Biochemist: The target is head decoration protein: MALFHTKVGLRGFHFEDFHLTFTLAAGIVAADAGKAVSLDTSAPNKVKLAGDGDTIVGRLATVEDRKVEGQLVGAVALKFANTLPIKAGQVVAVGDTVVGAGGGEVKKATAADPSKNFVGEIIGSEAVVVLI

The starting antibody Fv, numbered sequentially along each chain, is: VH: EVQLEESGGGLVTPGGSLRLSCAASGYTFSHYYMSWVRQTPEKRLEWVAFIRTVGGDASYPDTVKGRFTISRDDAKNTLYLQMSSLQSEDTAMYYCTRNDQGNFAYWGRGTTLTVSS VL: QAVVTQESALTTSPGETVTLTCRSSTGAVTEDNYANWVQEKPDHLFTGLIGATDYRFAGVPVRFSGSLIGGKAALTITGAQTEDEAIYFCALDYNDLWVFGGGTKLTVL

Folding the sequences together gives this model.
């Protein structure tokens, strides 16, 4: 008996659209790709791994450490239907809206959220989140 | 059917090292968080390690932090626990678990570690 | 260090309703502790029953339910059966640090 679907998204497609390059908060590494990000208001055009309660701005796609320029940069999907990791212990369901739970993980929102995202599918310990 | 098969347990002297393995089948391994939990001879359960999918982030209690390392090989559907600086208190039956959204849903049959002189 | 406390033993009869509890030394158990319930049967057969306080895993009989009662996590077995004789452990999450209780031996006579 399959408890979770192994395929992603509407009609079985993952999609990511409208990527922008952001400056990344210190401490983000390449292995953080696929996590939720929120705005880091300490500087223009900067994101951090989504903190507890943060509105999700995007999904981190790439991490580039530009040591010569002294910058950490990455591509962020601003519109997507793709997986985000669920905070351990949470139970998130299809149709839920999610917010950050710290460290780029997500949890069920308890109030209306400006992103108006929704969970389209649960795959294992991850939620396929639709942000359009 | 979800199946988890632990192996690699045995008898080790104090200060020694050992790696446990957990072979997983019946599900898409790469999509699930996983843990190691041990049962002591006194029948107490102790959580010893937890590993996530994205980023491979791991969590440990203070009792094993710095001595134990959890890891996963998604291509081989295998979870590992590398243990070093073993002490008599580490004697236990070690179980791997598949965590459903972080909850301890499925358990293996365990492998025994004995740390003794 | 948080300590999670359970009854050491409880006895019930087939058809009866029994409730096991799980207490935290740090205060009331809340939804943020994501209480888990795990059943151990001979020989070392562990089965997850409940996660996130009240979420019953697939394949777990509906007679098992989880809740918060009086500041404790609770596992209720409605209409206990002889095969429910087992040891039941709870686990509470303290910001990604899981602590198991000592287990409750349930006898069904």
């Amino acid at each position: 008996m399959a408890l979770f679907h192994t395929k992603v998204g509407l009609r079985g497609f993952h999609f990511e659209d409208f990527h922008l390059t952001f400056t990344l908060a210190a401490g983000i590494v390449a292995a953080d790709a696929g996590k939720a990000v929120s705005l880091d208001t300490s500087a223009p055009n900067k994101v951090k791994l989504a903190g507890d309660g943060d509105t999700i701005v995007g999904r981190l796609a790439t991490v580039e450490d530009r040591k010569v320029e002294g910058q950490l940069v990455g591509a962020v999907a601003l519109k997507f239907a793709n997986t985000l990791p669920i905070k351990a212990g949470q139970v998130v369901a299809v149709g839920d809206t999610v917010v950050g739970a710290g460290g780029g993980e997500v949890k069920k929102a308890t109030a209306a959220d400006p992103s108006k995202n929704f969970v389209g599918e649960i795959i294992g310990s991850e939620a396929v989140v639709v942000l359009i | 059917e979800v199946q988890l098969e632990e192996s690699g347990g045995g008898l080790v002297t104090p200060g020694g090292s050992l790696r446990l393995s957990c072979a997983a089948s019946g599900y898409t391994f790469s999509h699930y968080y996983m843990s190691w939990v041990r049962q002591t001879p006194e029948k107490r359960l102790e959580w010893v390690a937890f590993i996530r999918t994205v980023g491979g982030d791991a969590s440990y209690p203070d009792t094993v932090k710095g001595r134990f390392t959890i890891s996963r090989d998604d291509a081989k559907n295998t979870l590992y626990l590398q243990m070093s600086s073993l002490q008599s208190e580490d004697t236990a039956m070690y179980y791997c678990t598949r965590n459903d959204q972080g909850n301890f849903a499925y358990w293996g049959r365990g492998t025994t570690l004995t740390v003794s002189s | 260090q948080a300590v999670v406390t359970q009854e050491s033993a409880l006895t019930t009869s087939p058809g009866e309703t029994v409730t096991l509890t799980c207490r935290s030394s740090t205060g009331a158990v809340t939804e943020d502790n994501y209480a888990n319930w795990v059943q151990e049967k001979p020989d070392h057969l562990f089965t997850g029953l409940i996660g996130a306080t009240d979420y019953r895993f697939a394949g777990v009989p509906v007679r098992f339910s989880g809740s918060l009662i009086g500041g404790k996590a609770a596992l209720t077995i409605t209409g206990a059966q002889t095969e429910d004789e087992a040891i039941y452990f709870c686990a509470l999450d303290y910001n990604d640090l899981w602590v198991f209780g000592g287990g409750t031996k349930l006898t069904v006579l």

Structural biologist: All the structures, and the effects of every edit, are computed predictions rather than measurements.

Biochemist: The first variant combines heavy-chain T53I and G102W. T53 hydrogen-bonds to target E126, while G102 only grazes target A88, G89 and S125. Does the pair do anything to binding?

Structural biologist: Yes, it weakens predicted binding, and no reliable pose emerges. Isoleucine cannot keep that hydrogen bond, and tryptophan may not fit where glycine sits; either could be responsible. The starting design remains our template, the best so far.

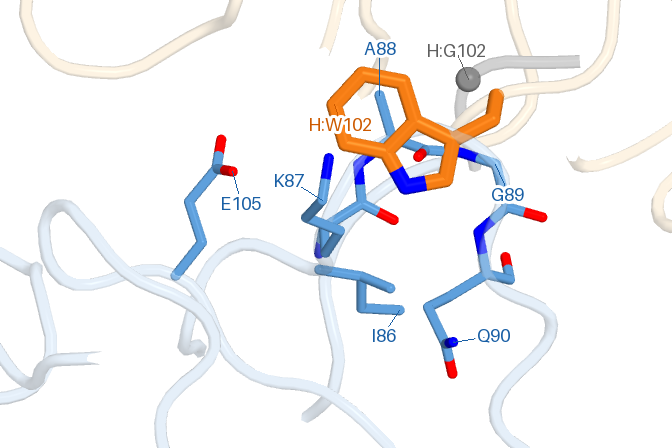
Heavy-chain G102W is overlaid on the template's pose, with the old residue gray, the new one orange and target residues, including A88 and G89, blue. Dashes in these pictures mark polar contacts in a single prediction; the description keeps to bonds found in a majority of the models.

Biochemist: Next come heavy-chain Q101V and light-chain Y55L. Q101, in CDR-H3, rests against target I86 and hydrogen-bonds with G89, V92 and S125; Y55 lies against target V91. Is binding stronger than the template's?

Structural biologist: No, it is predicted to weaken, and the placement becomes uncertain. Losing glutamine's bond to the target V92 backbone could matter, as could losing tyrosine's flat ring.

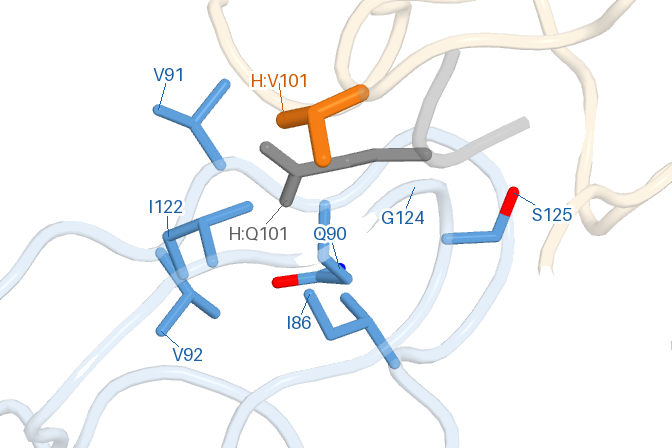
Heavy-chain Q101V is shown with target I86, V92 and S125.

Biochemist: Heavy-chain Y106F changes a CDR-H3 residue with no consistent target contact. Should it go into affinity maturation?

Structural biologist: It's optional; modelled binding seems unaffected, so the template stands. Heavy-chain Q101 picks up contact with target V91, but phenylalanine makes no lasting contact, suggesting the hydroxyl is dispensable.

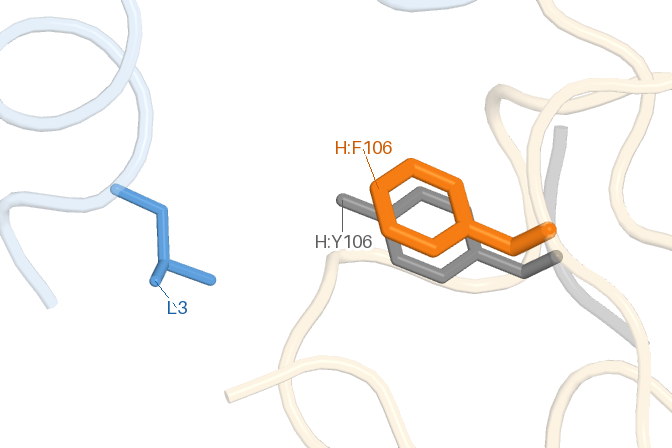
Heavy-chain Y106F appears with target L3.

Biochemist: What happens with heavy-chain D57E and Y106M? D57, in CDR-H2, forms a salt bridge with target K35 while sitting near the similarly charged D32.

Structural biologist: Predicted binding stays about level, and neither edit is kept. Glutamate preserves both the attraction and the repulsion, and methionine does not engage the target, which may explain the tie.

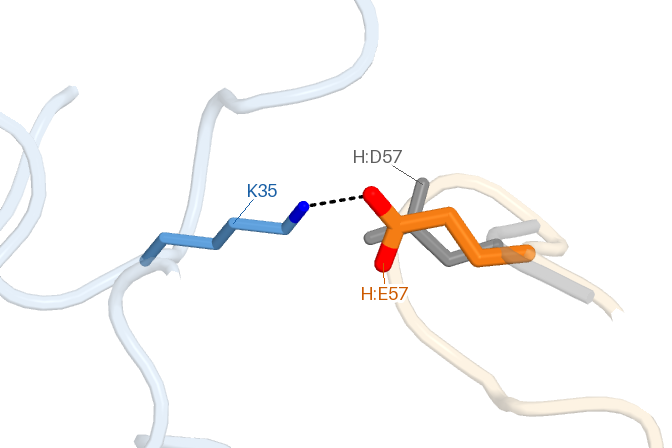
Heavy-chain D57E is drawn with target K35.

Biochemist: Heavy-chain Q101F alone replaces the glutamine that reaches target I86 and V92. Does it affect binding at all?

Structural biologist: Yes, computed binding weakens, with no dependable pose. Phenylalanine is bulkier and lacks the amide, so I infer that this spot prefers a slender side chain able to hydrogen-bond to the target backbone.

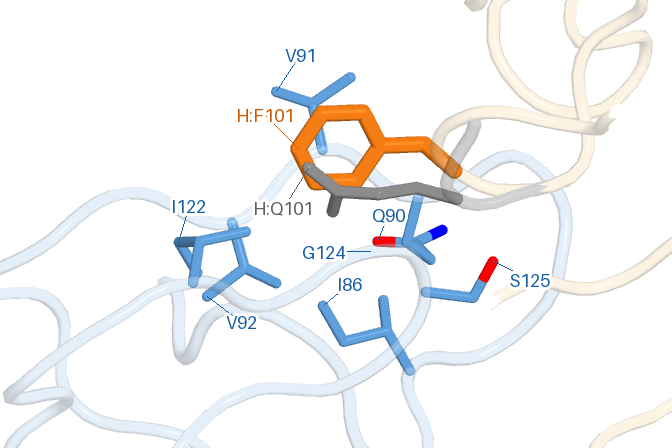
Heavy-chain Q101F is shown among target I86, V91, V92 and I122.

Biochemist: Consider heavy-chain T53H with D100I. T53 bonds to target E126, and D100 just brushes target S125. Do they bring stronger binding?

Structural biologist: No, binding is expected to weaken, and the antibody has no clear placement. Histidine may meet target E126 at a poor angle, or branched, nonpolar isoleucine may disturb CDR-H3. The effects cannot be separated.

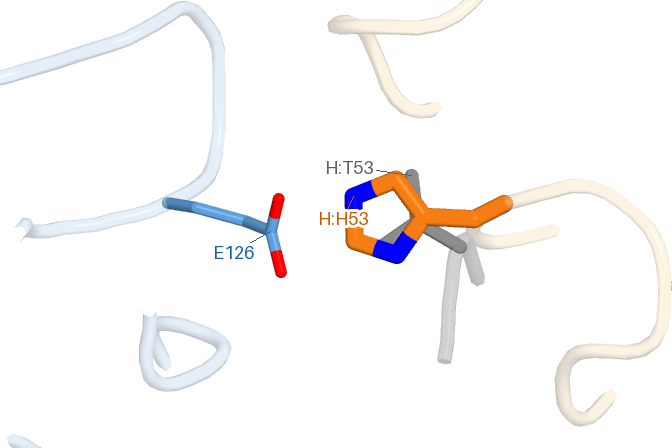
Heavy-chain T53H appears with target E126.

Biochemist: Heavy-chain F50D and V54Y both alter CDR-H2. F50 touches target A88, and V54 nestles against target G34, K35 and P85. Should these go forward?

Structural biologist: No; they seem to undermine predicted binding, leaving the pose unresolved. Aspartate puts a charge at a nonpolar contact, while tyrosine may crowd valine's space.

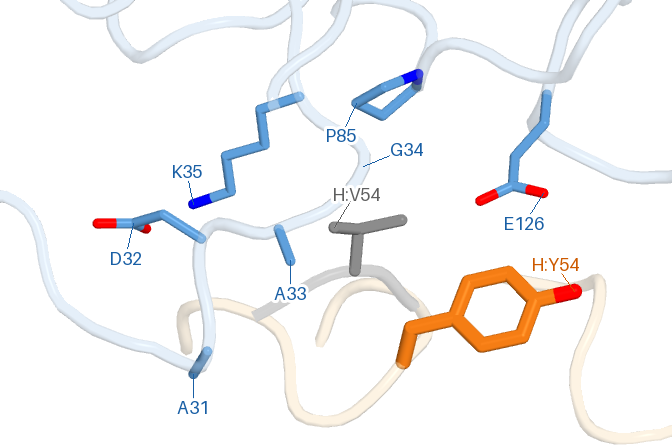
Heavy-chain V54Y is overlaid on the template's pose beside target G34, K35 and P85.

Biochemist: What happens when the heavy chain carries Y32G and N103Q? Y32 lies against target G124, and N103 against target G89.

Structural biologist: Binding probably deteriorates, according to the prediction, and no trustworthy pose remains. Target glycines allow a close approach to the backbone, so removing a ring or lengthening an amide side chain could spoil the fit.

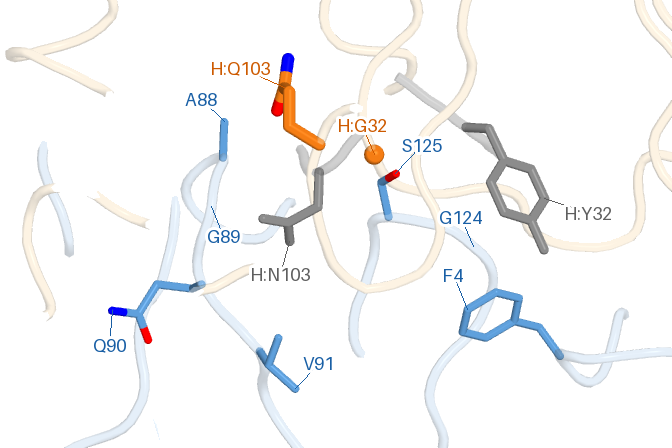
Heavy-chain Y32G and N103Q are overlaid on the template's pose with target G89 and G124.

Biochemist: Now take heavy-chain T53K and G55W. T53 bonds to target E126, and G55 shares a backbone hydrogen bond with target A31. Do they change binding?

Structural biologist: Not really; the pair is predicted to be neutral and isn't kept. Lysine forms a salt bridge with target E126, while tryptophan merely skims A31. Among other shifts, heavy-chain V54 loses target K35 and P85, and heavy-chain Y33 loses its bond to target I86 but touches E126. Gains and losses may cancel.

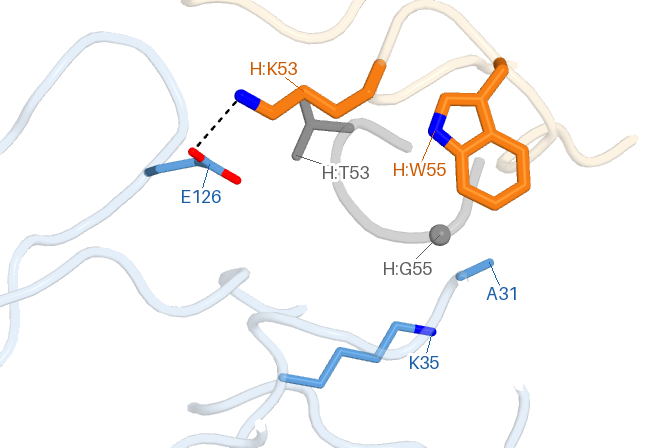
Heavy-chain T53K and G55W are shown with target A31, K35 and E126.

Biochemist: Light-chain A58T changes a CDR-L2 residue without a stable target contact. Does it bind better than the template?

Structural biologist: No; computed binding roughly matches, and the template stays. Threonine doesn't engage the target either. The bond between heavy-chain G55 and target A31 disappears, apparently at little cost.

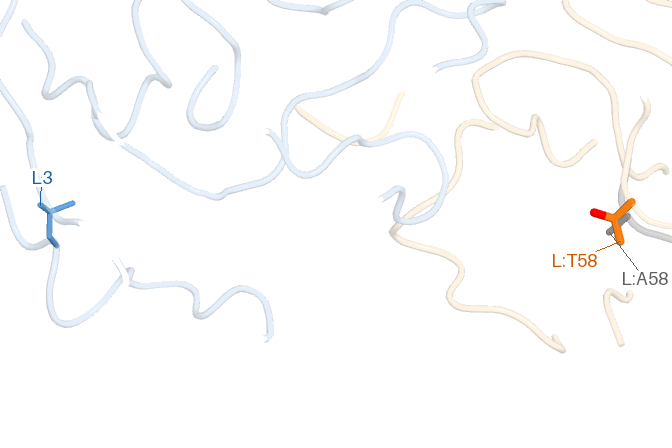
Light-chain A58T is drawn with target L3.

Biochemist: Should heavy-chain D57Y with light-chain Y34Q enter affinity maturation? D57 pairs with target K35, while Y34, in CDR-L1, covers target G89 and Q90 and hydrogen-bonds to the latter.

Structural biologist: No; modelled binding seems to suffer, and the pose is uncertain. Tyrosine cannot keep the salt bridge, and glutamine lacks the ring's broad surface. Either loss might account for it.

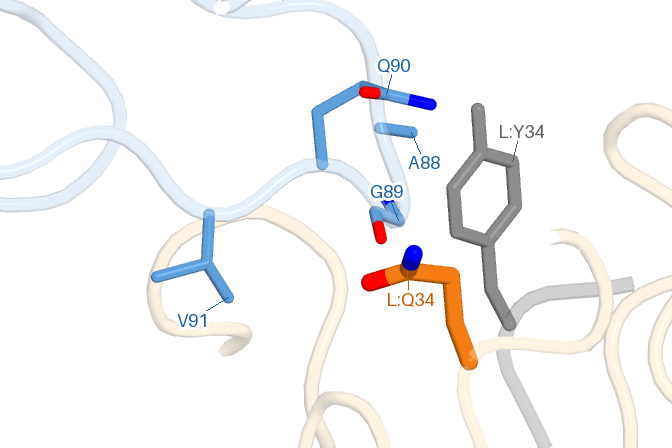
Light-chain Y34Q appears with target G89 and Q90.

Biochemist: What about heavy-chain Y33T with Q101L? Y33, in CDR-H1, contacts target I86, A88 and S125 and bonds to the backbones of I86 and S125. Q101 bonds to the target V92 backbone.

Structural biologist: Predicted binding deteriorates, without a convincing pose. Threonine is probably too short to stand in for tyrosine, and leucine's side chain cannot hydrogen-bond, though neither edit is isolated here.

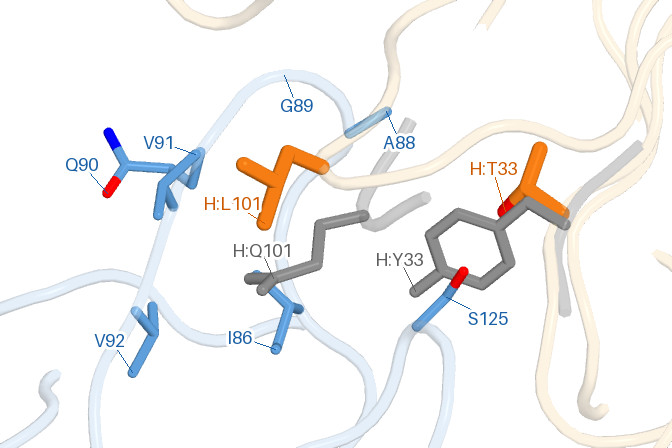
Heavy-chain Y33T and Q101L are overlaid on the template's pose with target I86, A88, V92 and S125.

Biochemist: Light-chain Y55R replaces the CDR-L2 ring lying against target V91. Does that do anything?

Structural biologist: Yes, it weakens computed binding, and no pose is well supported. A flexible, charged arginine is probably a poor partner for nonpolar valine.

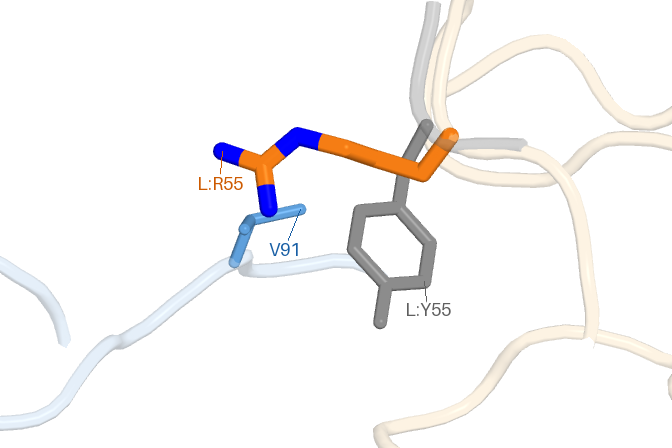
Light-chain Y55R is shown with target V91.

Biochemist: Heavy-chain D100Q changes the CDR-H3 aspartate that only brushes target S125. Does stronger binding result?

Structural biologist: Yes, predicted binding is far stronger, and this variant becomes the template. Q100 itself has no steady target contact, but its neighbours shift. Heavy-chain Q101 gains target V91 and I122 while losing its I86 contact and G89 backbone bond. Heavy-chain N99 loses its bond to target S125, and light-chain Y34 gains target K87. Removing the charge may let the loop settle differently, but the contacts don't explain so large a gain.

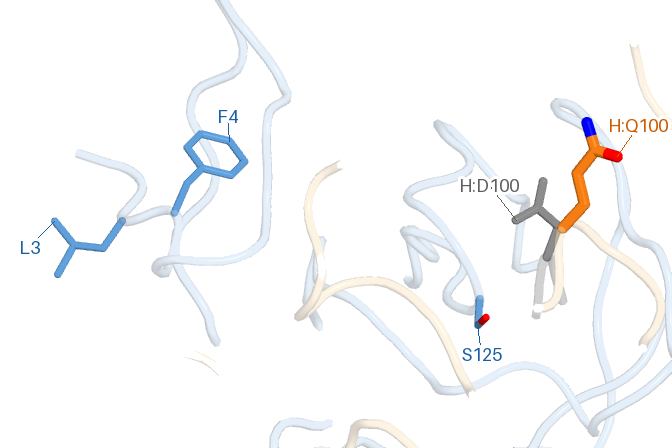
Heavy-chain D100Q appears with target L3, F4 and S125.

Biochemist: On that template, heavy-chain N99 scarcely reaches target S125, and light-chain F57 has no persistent contact. Should heavy-chain N99Y and light-chain F57L go forward?

Structural biologist: Yes; they seem to boost predicted binding, and both join the template. Y99 rests on target A88, bonds to the G89 backbone and uses its own backbone to bond to S125. Heavy-chain H31 gains a bond to target E126, and light-chain W98 meets target A88. Heavy-chain Y33 and Q101 lose target A88 and I122, respectively. Light-chain L57 stays disengaged, so the tyrosine is the likelier contributor, but no variant separates them.

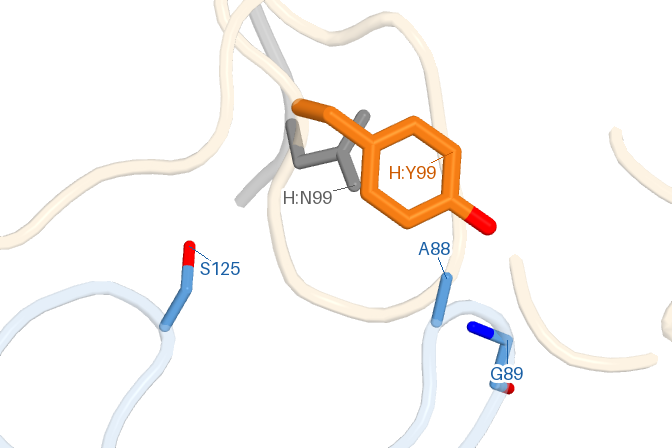
Heavy-chain N99Y is drawn with target A88, G89 and S125.

Biochemist: What happens with light-chain Y55H, at the tyrosine touching target V91?

Structural biologist: Modelled binding stays about level, so tyrosine is retained. Histidine keeps the contact, suggesting that a smaller flat ring can serve.

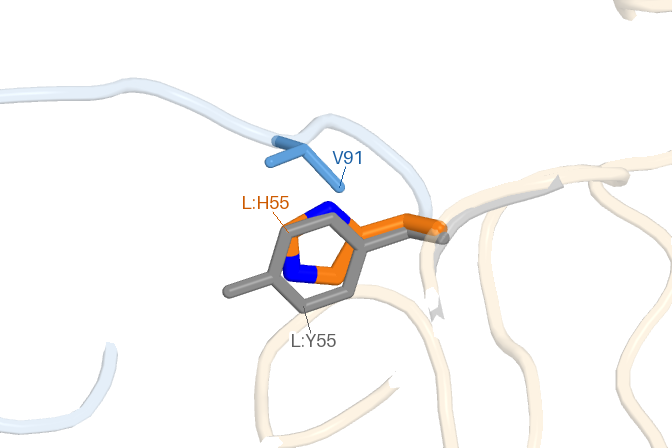
Light-chain Y55H is shown with target V91.

Biochemist: Which design is best overall?

Structural biologist: The one carrying heavy-chain N99Y and D100Q with light-chain F57L. Its interface is confidently modelled, and its predicted binding is far better than the starting design's: VH: EVQLEESGGGLVTPGGSLRLSCAASGYTFSHYYMSWVRQTPEKRLEWVAFIRTVGGDASYPDTVKGRFTISRDDAKNTLYLQMSSLQSEDTAMYYCTRYQQGNFAYWGRGTTLTVSS VL: QAVVTQESALTTSPGETVTLTCRSSTGAVTEDNYANWVQEKPDHLFTGLIGATDYRLAGVPVRFSGSLIGGKAALTITGAQTEDEAIYFCALDYNDLWVFGGGTKLTVL

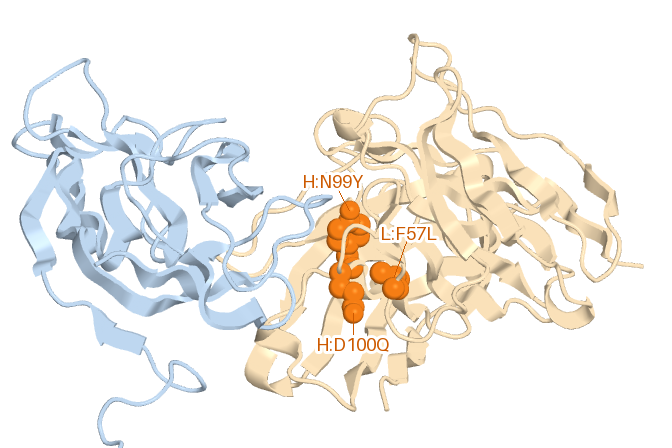
The final complex shows the target in pale blue and the binder in pale orange, with the changed side chains as orange spheres.

Biochemist: So what does this target want from a binder?

Structural biologist: The predictions favor rings and hydrogen-bonding groups laid against target I86 to V91 and I123 to E126, often meeting the backbone. On the heavy chain, that means H31, tyrosines at 32, 33 and 99, and F50. On the light chain, it means Y34, W98 and tyrosine or histidine at 55.

Around these, heavy-chain V54 supplies a compact nonpolar contact, and T53 a polar partner for target E126. Charges are matched too: heavy-chain R52 with target E105, either acidic residue at heavy-chain 57 with target K35, and light-chain D96 with target K87.

Glutamine is strongly favored over aspartate at heavy-chain 100, apparently indirectly. Heavy-chain Q101 is not among the final design's main contacts, but every variant replacing it in the starting design fares worse. The predictions argue most directly against phenylalanine there and arginine at light-chain 55. They also discourage stripping away the other contacting rings, although that evidence comes only from paired edits.